The target was urease subunit gamma: MQLTQREQEKLLIFVAAELARKRQQRGLKLNYPEAMAILTAEIMEAARDGRSVAEIMTFGTTILRREDVMDGIAEMITDVQVEATFPDGTKLVTLHDPIQE

The starting antibody Fv, numbered sequentially along each chain, was: VH: QVQLQQSGPRLVRPSQTLSLTCAISGDSVTDSRSAWSWIRQSPSRGLEWLGRTYFLGKAKNDYAVSVKSRITVNPDTSRNQFTLQLNSVTPEDTALYYCARARGELQRPVYGPFDYWGQGTLVTVSS VL: QSALTQPASVSGSPGQSITISCTGTSSDDVVFILLNWYQQHPDKAPKVLLYEVNKRPSGVSSRFSGSKSGNTASLTISGLQAEDQADYHCSSLLKNRQVVFGGGTKLTVL

Predicted structure:
Amino acid sequence: MQLTQREQEKLLIFVAAELARKRQQRGLKLNYPEAMAILTAEIMEAARDGRSVAEIMTFGTTILRREDVMDGIAEMITDVQVEATFPDGTKLVTLHDPIQE
Amino acid sequence: QVQLQQSGPRLVRPSQTLSLTCAISGDSVTDSRSAWSWIRQSPSRGLEWLGRTYFLGKAKNDYAVSVKSRITVNPDTSRNQFTLQLNSVTPEDTALYYCARARGELQRPVYGPFDYWGQGTLVTVSS
Amino acid sequence: QSALTQPASVSGSPGQSITISCTGTSSDDVVFILLNWYQQHPDKAPKVLLYEVNKRPSGVSSRFSGSKSGNTASLTISGLQAEDQADYHCSSLLKNRQVVFGGGTKLTVL
């Protein structure tokens, strides 16, 4: 099976997110790349599940809490933009301030 | 299988602390795929989620805004149980109290439904 | 009060289909893709019927189905049976990860 470059990038995001989740299980607060990987992977999975852009934006604030990340990370992540594949095509999803409490 | 067994007093006087315990068998209070909640039910307010505890490296807690100033939910890893303490109770805290497990996938317990419930404890707050 | 509103009661005859609604009452904060449905018989703890809107746990009859449109989720019970007479509760996560329950719906089987 051959994967396109875009498909390869999505697999790398999945792996990065799984590594970040393992670090959470060890009790580590996430750094910027780790938080971004989890947020991005969750958006991509919700899109693949056929959730609407609006539903994903509401869901997106539940993924990470401020206590899950290192000091300053919540303020660094003001917008997360993901070009995600939905059953009916590719769309841009933007989460605004996804790490709130 | 998984069972949740509740214990604690059924009568509490106003201004005192309501304390309940939920003993877990068939699962572990420290399992990172599970979250452990207290939920109460009354005729006037229906089902009301009070708070939860769960482990993600260490114990974490979330509390309902309505009781946040008065509630504590603690795991007891040595006894495989978790507790509710609700301070400064009034007659409006009279309810049927349940403990419940939420079980999520991929280390996301707070997203799961409440799949196991304790038997319920009717707590009356009165003089 | 609750961010989720349900009708207080519904009724149906055996063999009919009925639908129970669960609607977000204020803008905004209900994460509907995480909405669950519970059945509660008298003197018993609630039991999960559906999770994530329309997913059925193992052992739950296919007569129970779920859907959503906009800020309203629906539980449909087809082929209504006498044992379906119970209270039904919707529940979901809010954006701040609080849990909310609807007020509950009493189903009477006529």

Binding was never measured, and all structures and outcomes described here were computed predictions.

Round 1 tested light p.Val31Gln in CDR-L1, where valine rested against target Thr58 and Phe59. Predicted binding showed a loss relative to the parent sequence, the best design up to that point. The variant could not be placed reliably on the target, but a polar amide may have suited this largely nonpolar contact poorly.

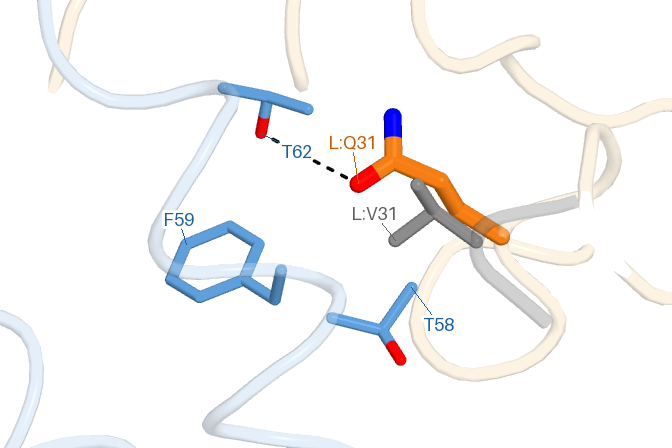
Light p.Val31Gln is shown with the old side chain in gray, the new one in orange, and target Thr58, Phe59 and Thr62 in blue. Only one of the repeated predictions is pictured each time, with dashes for its possible hydrogen bonds; only those that persist from model to model count as bonds in the text.

In round 2, heavy p.Arg108Lys replaced a CDR-H3 arginine that lay against target Glu42 and formed a salt bridge with it. The predicted effect on binding was neutral, and the parent sequence stayed. Lysine kept both the bridge and the proximity to the like-charged target Arg21, probably preserving the electrostatic balance.

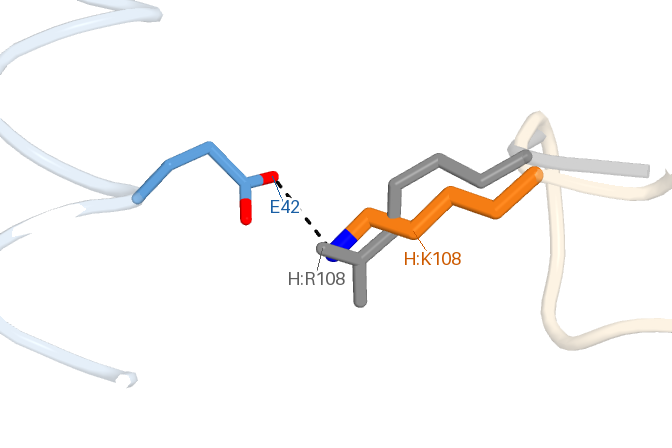
Heavy p.Arg108Lys is shown with target Glu42.

Round 3 made light p.Asp28Tyr in CDR-L1, where aspartate only grazed target Thr58. Carrying this swap, the binder formed a modelled interaction that roughly matched that of the parent sequence, which was retained. Tyrosine found no lasting contact, suggesting a peripheral position. Elsewhere, heavy Lys60 lost its bridge to target Asp68, and light Arg97 its packing against target Thr62.

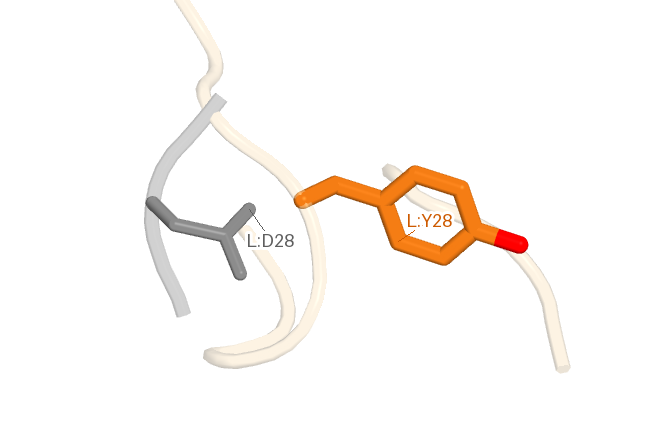
Light p.Asp28Tyr is shown with the old binder laid onto the new pose and no target residue near enough to draw.

Round 4 introduced heavy p.Leu56Tyr at a CDR-H2 leucine touching target Gln24 and Gln25. Relative to the parent sequence, the swap made the predicted interaction weaker and was dropped. No dependable pose emerged, though the larger, rigid ring may have been hard to accommodate.

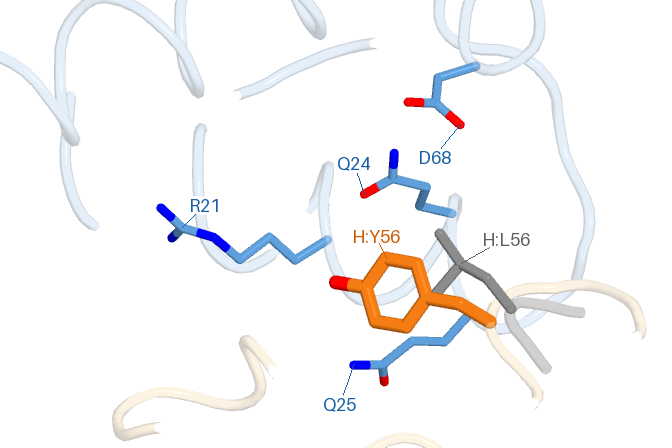
Heavy p.Leu56Tyr is shown with target Arg21, Gln24, Gln25 and Asp68.

Round 5 applied heavy p.Arg108Asn to the arginine paired with target Glu42. The swap was predicted to disfavor complex formation strongly and was discarded. Without a trustworthy pose the cause remained uncertain; the short amide perhaps gave up arginine's contacts and brought nothing in exchange.

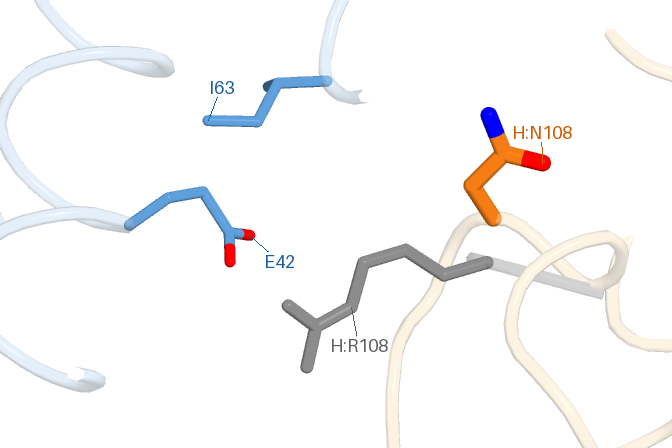
Heavy p.Arg108Asn is shown with target Glu42 and Ile63.

Round 6 tested light p.Arg97Trp in CDR-L3. Arginine lay against target Thr62 and Arg65 and hydrogen-bonded to the backbone of that threonine. With tryptophan in place, the modelled binder appeared to outbind the parent sequence, and the swap was carried forward. The hydrogen bond disappeared, but the indole touched both residues, probably keeping useful packing while relieving repulsion between the arginines.

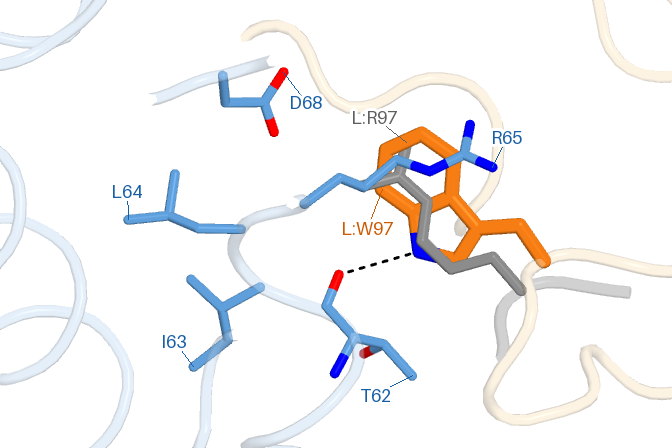
Light p.Arg97Trp is shown with target Thr62, Ile63, Leu64, Arg65 and Asp68.

In round 7, light p.Leu93Tyr replaced a CDR-L3 leucine that leaned on target Thr62. Computed binding was near parity with the parent sequence, so leucine stayed. Tyrosine held no stable contact, and heavy Tyr111 left target Phe59. Possibly in compensation, heavy Arg108 reached that ring and drew clear of target Arg21, while light Lys55 paired with target Asp49.

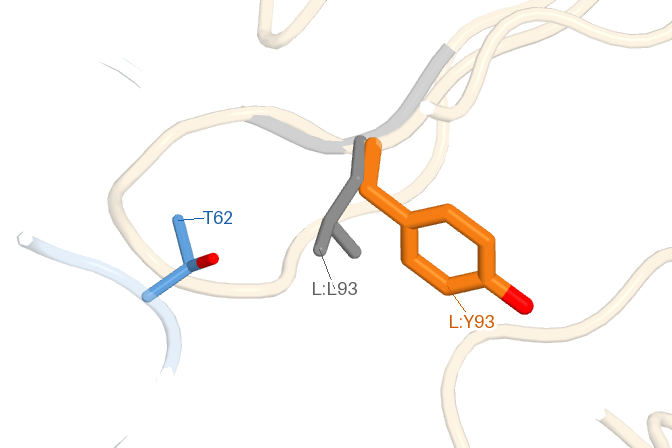
Light p.Leu93Tyr is shown with target Thr62.

Round 8 made heavy p.Tyr111His in CDR-H3, where tyrosine touched target Phe59 and Thr62 and hydrogen-bonded to the target backbone at Thr62 and Ile63. The predicted effect on binding was positive, and the swap joined the parent sequence. Histidine kept the contact with target Phe59 and bonded to both the backbone and side chain of target Thr62. The smaller ring may have placed its polar atoms more favorably.

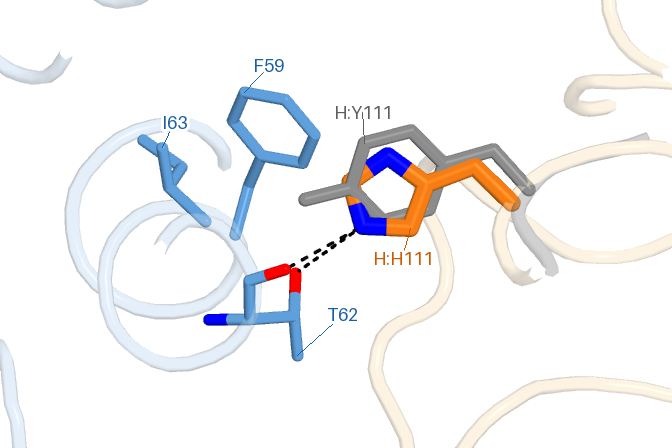
Heavy p.Tyr111His is shown with target Phe59, Thr62 and Ile63.

Round 9 applied light p.Val31Ile to the valine beside target Thr58 and Phe59. Carrying isoleucine, the binder formed a predicted interaction about equal to that of the parent sequence, and valine stayed. Isoleucine kept both contacts and reached target Thr62, while heavy Gln107 lost a hydrogen bond to target Gln25. Taken with round 1, this suggested that nonpolar character mattered more than added reach.

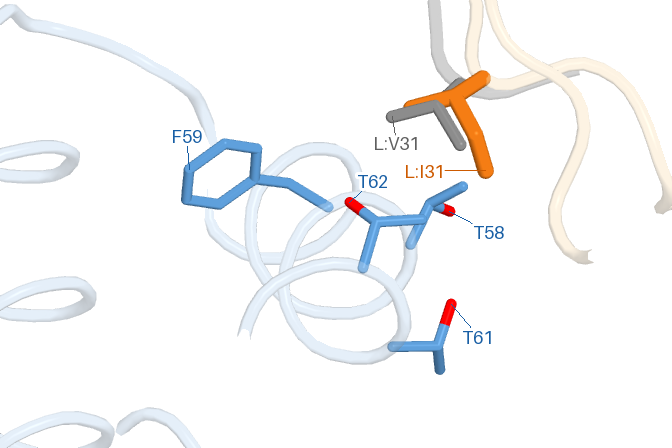
Light p.Val31Ile is shown with target Thr58, Phe59, Thr61 and Thr62.

Round 10 introduced heavy p.Gly57Leu in CDR-H2, where glycine shared a backbone-to-backbone hydrogen bond with target Gln25. Relative to the parent sequence, the swap made the computed interaction far weaker and was rejected. Leucine lost that bond and touched target Gly27 instead. New contacts from heavy Tyr54 to target Arg65 and heavy Lys60 to target Glu67 did not compensate. Glycine probably permitted a close approach or loop shape that leucine could not.

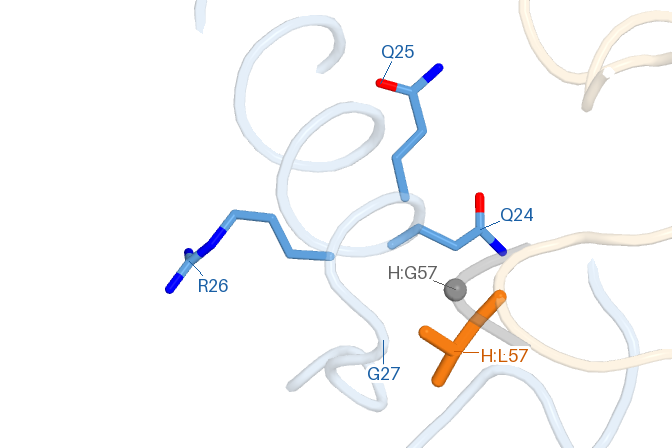
Heavy p.Gly57Leu is shown with target Gln24, Gln25, Arg26 and Gly27.

In round 11, heavy p.Lys60Thr replaced a CDR-H2 lysine salt-bridged to target Glu67 and Asp68. In the prediction, it likely left complex formation unaffected, and it was not kept. Threonine merely brushed target Arg65 and Glu67, but a new hydrogen bond from heavy Tyr54 to that arginine may have helped offset the lost bridges.

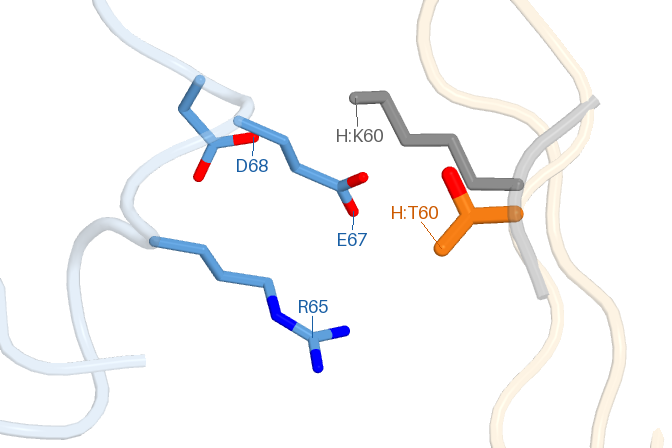
Heavy p.Lys60Thr is shown with target Arg65, Glu67 and Asp68.

Round 12 tried heavy p.Lys60Asn at the same bridging lysine. With asparagine in place, the modelled binder appeared to match the parent sequence, which again stood. Asparagine scarcely reached target Glu67, and heavy Gln107 gained contact with target Arg21. Both swaps suggested that the bridges added little, as often happens when water competes for the charges.

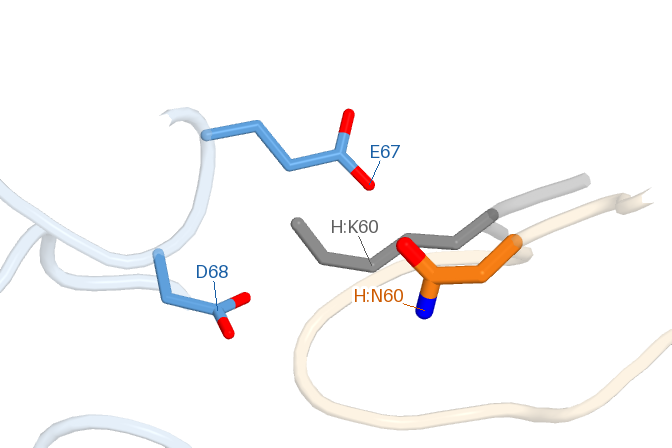
Heavy p.Lys60Asn is shown with target Glu67 and Asp68.

Round 13 made heavy p.Gln107His in CDR-H3, where glutamine hydrogen-bonded to target Gln25. Predicted binding came out about level with the parent sequence, and glutamine remained. Histidine preserved the bond and added packing against target Arg21 and Gln25; the contacts did not explain the lack of a gain.

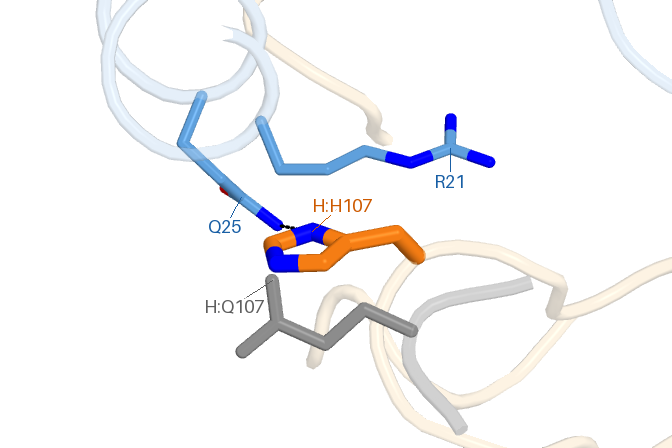
Heavy p.Gln107His is shown with target Arg21 and Gln25.

Round 14 tested light p.Lys55Arg at a CDR-L2 lysine near the like-charged target Arg51. The computed effect on binding was neutral, and the swap was set aside. Arginine formed a salt bridge with target Asp49, but continuing repulsion from target Arg51 may have limited the benefit.

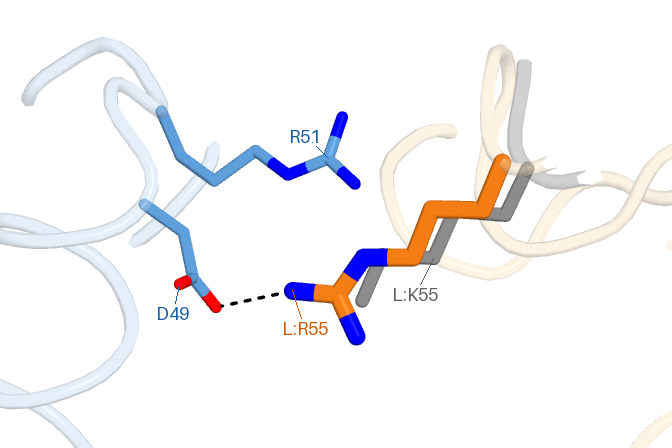
Light p.Lys55Arg is shown with target Asp49 and Arg51.

In round 15, heavy p.Arg108His replaced the arginine still packed and paired with target Glu42. Carrying histidine, the binder formed a predicted interaction far stronger than that of the parent sequence, and the swap was adopted. Histidine only skimmed target Ile63. Heavy Gln107 exchanged its bond to target Gln25 for packing against target Arg21 and Glu42, and heavy His111 lost its bond to the side chain of target Thr62. The ring may have let the loop settle as arginine, lysine and asparagine had not, although the last two were tried in an earlier parent sequence. The contacts alone did not explain so large a gain.

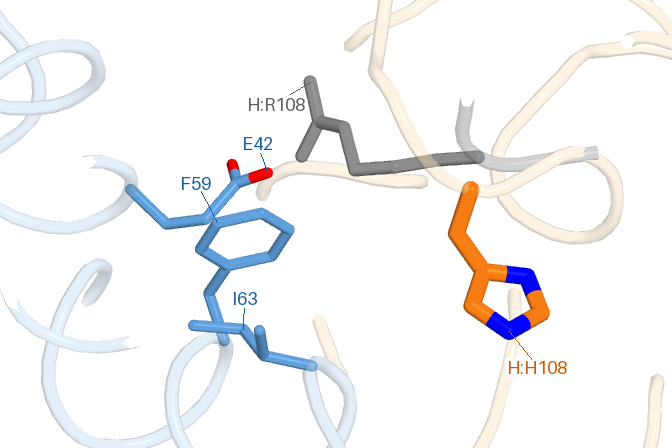
Heavy p.Arg108His is shown with target Glu42, Phe59 and Ile63.

Round 16 introduced light p.Asn96Leu in CDR-L3, where asparagine touched target Glu101. Relative to the parent sequence, the swap weakened the predicted interaction and was dropped. Leucine kept the contact and light Trp97 reached target Leu64, but heavy Gln107 left target Glu42. A hydrocarbon was plausibly a poorer neighbor for a carboxylate than an amide had been.

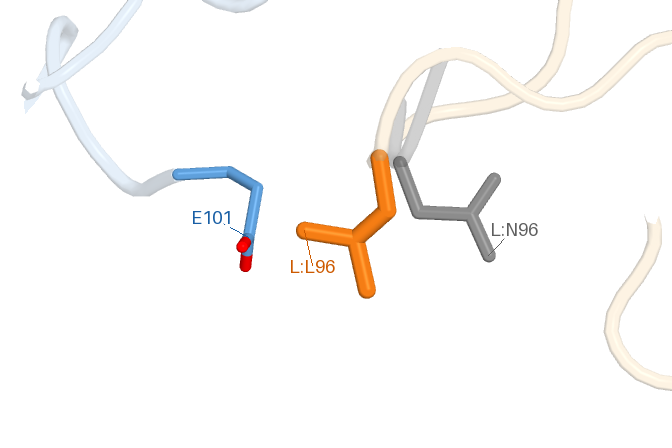
Light p.Asn96Leu is shown with target Glu101.

The highest-ranked design combined light p.Arg97Trp, heavy p.Tyr111His and heavy p.Arg108His. It had a confidently modelled interface and was predicted to bind far better than the start: VH: QVQLQQSGPRLVRPSQTLSLTCAISGDSVTDSRSAWSWIRQSPSRGLEWLGRTYFLGKAKNDYAVSVKSRITVNPDTSRNQFTLQLNSVTPEDTALYYCARARGELQHPVHGPFDYWGQGTLVTVSS VL: QSALTQPASVSGSPGQSITISCTGTSSDDVVFILLNWYQQHPDKAPKVLLYEVNKRPSGVSSRFSGSKSGNTASLTISGLQAEDQADYHCSSLLKNWQVVFGGGTKLTVL

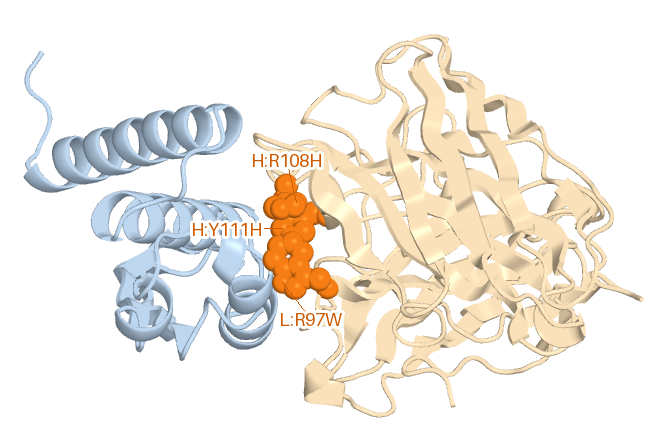
The whole final complex is shown with the target in pale blue, the binder in pale orange, and side chains differing from the start as orange spheres.

The predictions favored a binder that covered the target helix around Phe59 and Thr62 with aliphatic side chains at light positions 31, 33, 34 and 93 and a compact, hydrogen-bonding ring at heavy 111. They preferred an uncharged aromatic at light 97 beside target Arg65, and histidine at heavy 108. Salt bridges from heavy Asp62, light Glu52 and light Lys68 to target Arg65, Arg51 and Glu55, respectively, went untested, while those of heavy Lys60 seemed dispensable. The predictions also favored keeping leucine at heavy 56, glycine at heavy 57 and a polar amide at light 96, and avoiding added bulk at heavy 56 or 57, leucine at light 96, glutamine at light 31 and asparagine at heavy 108.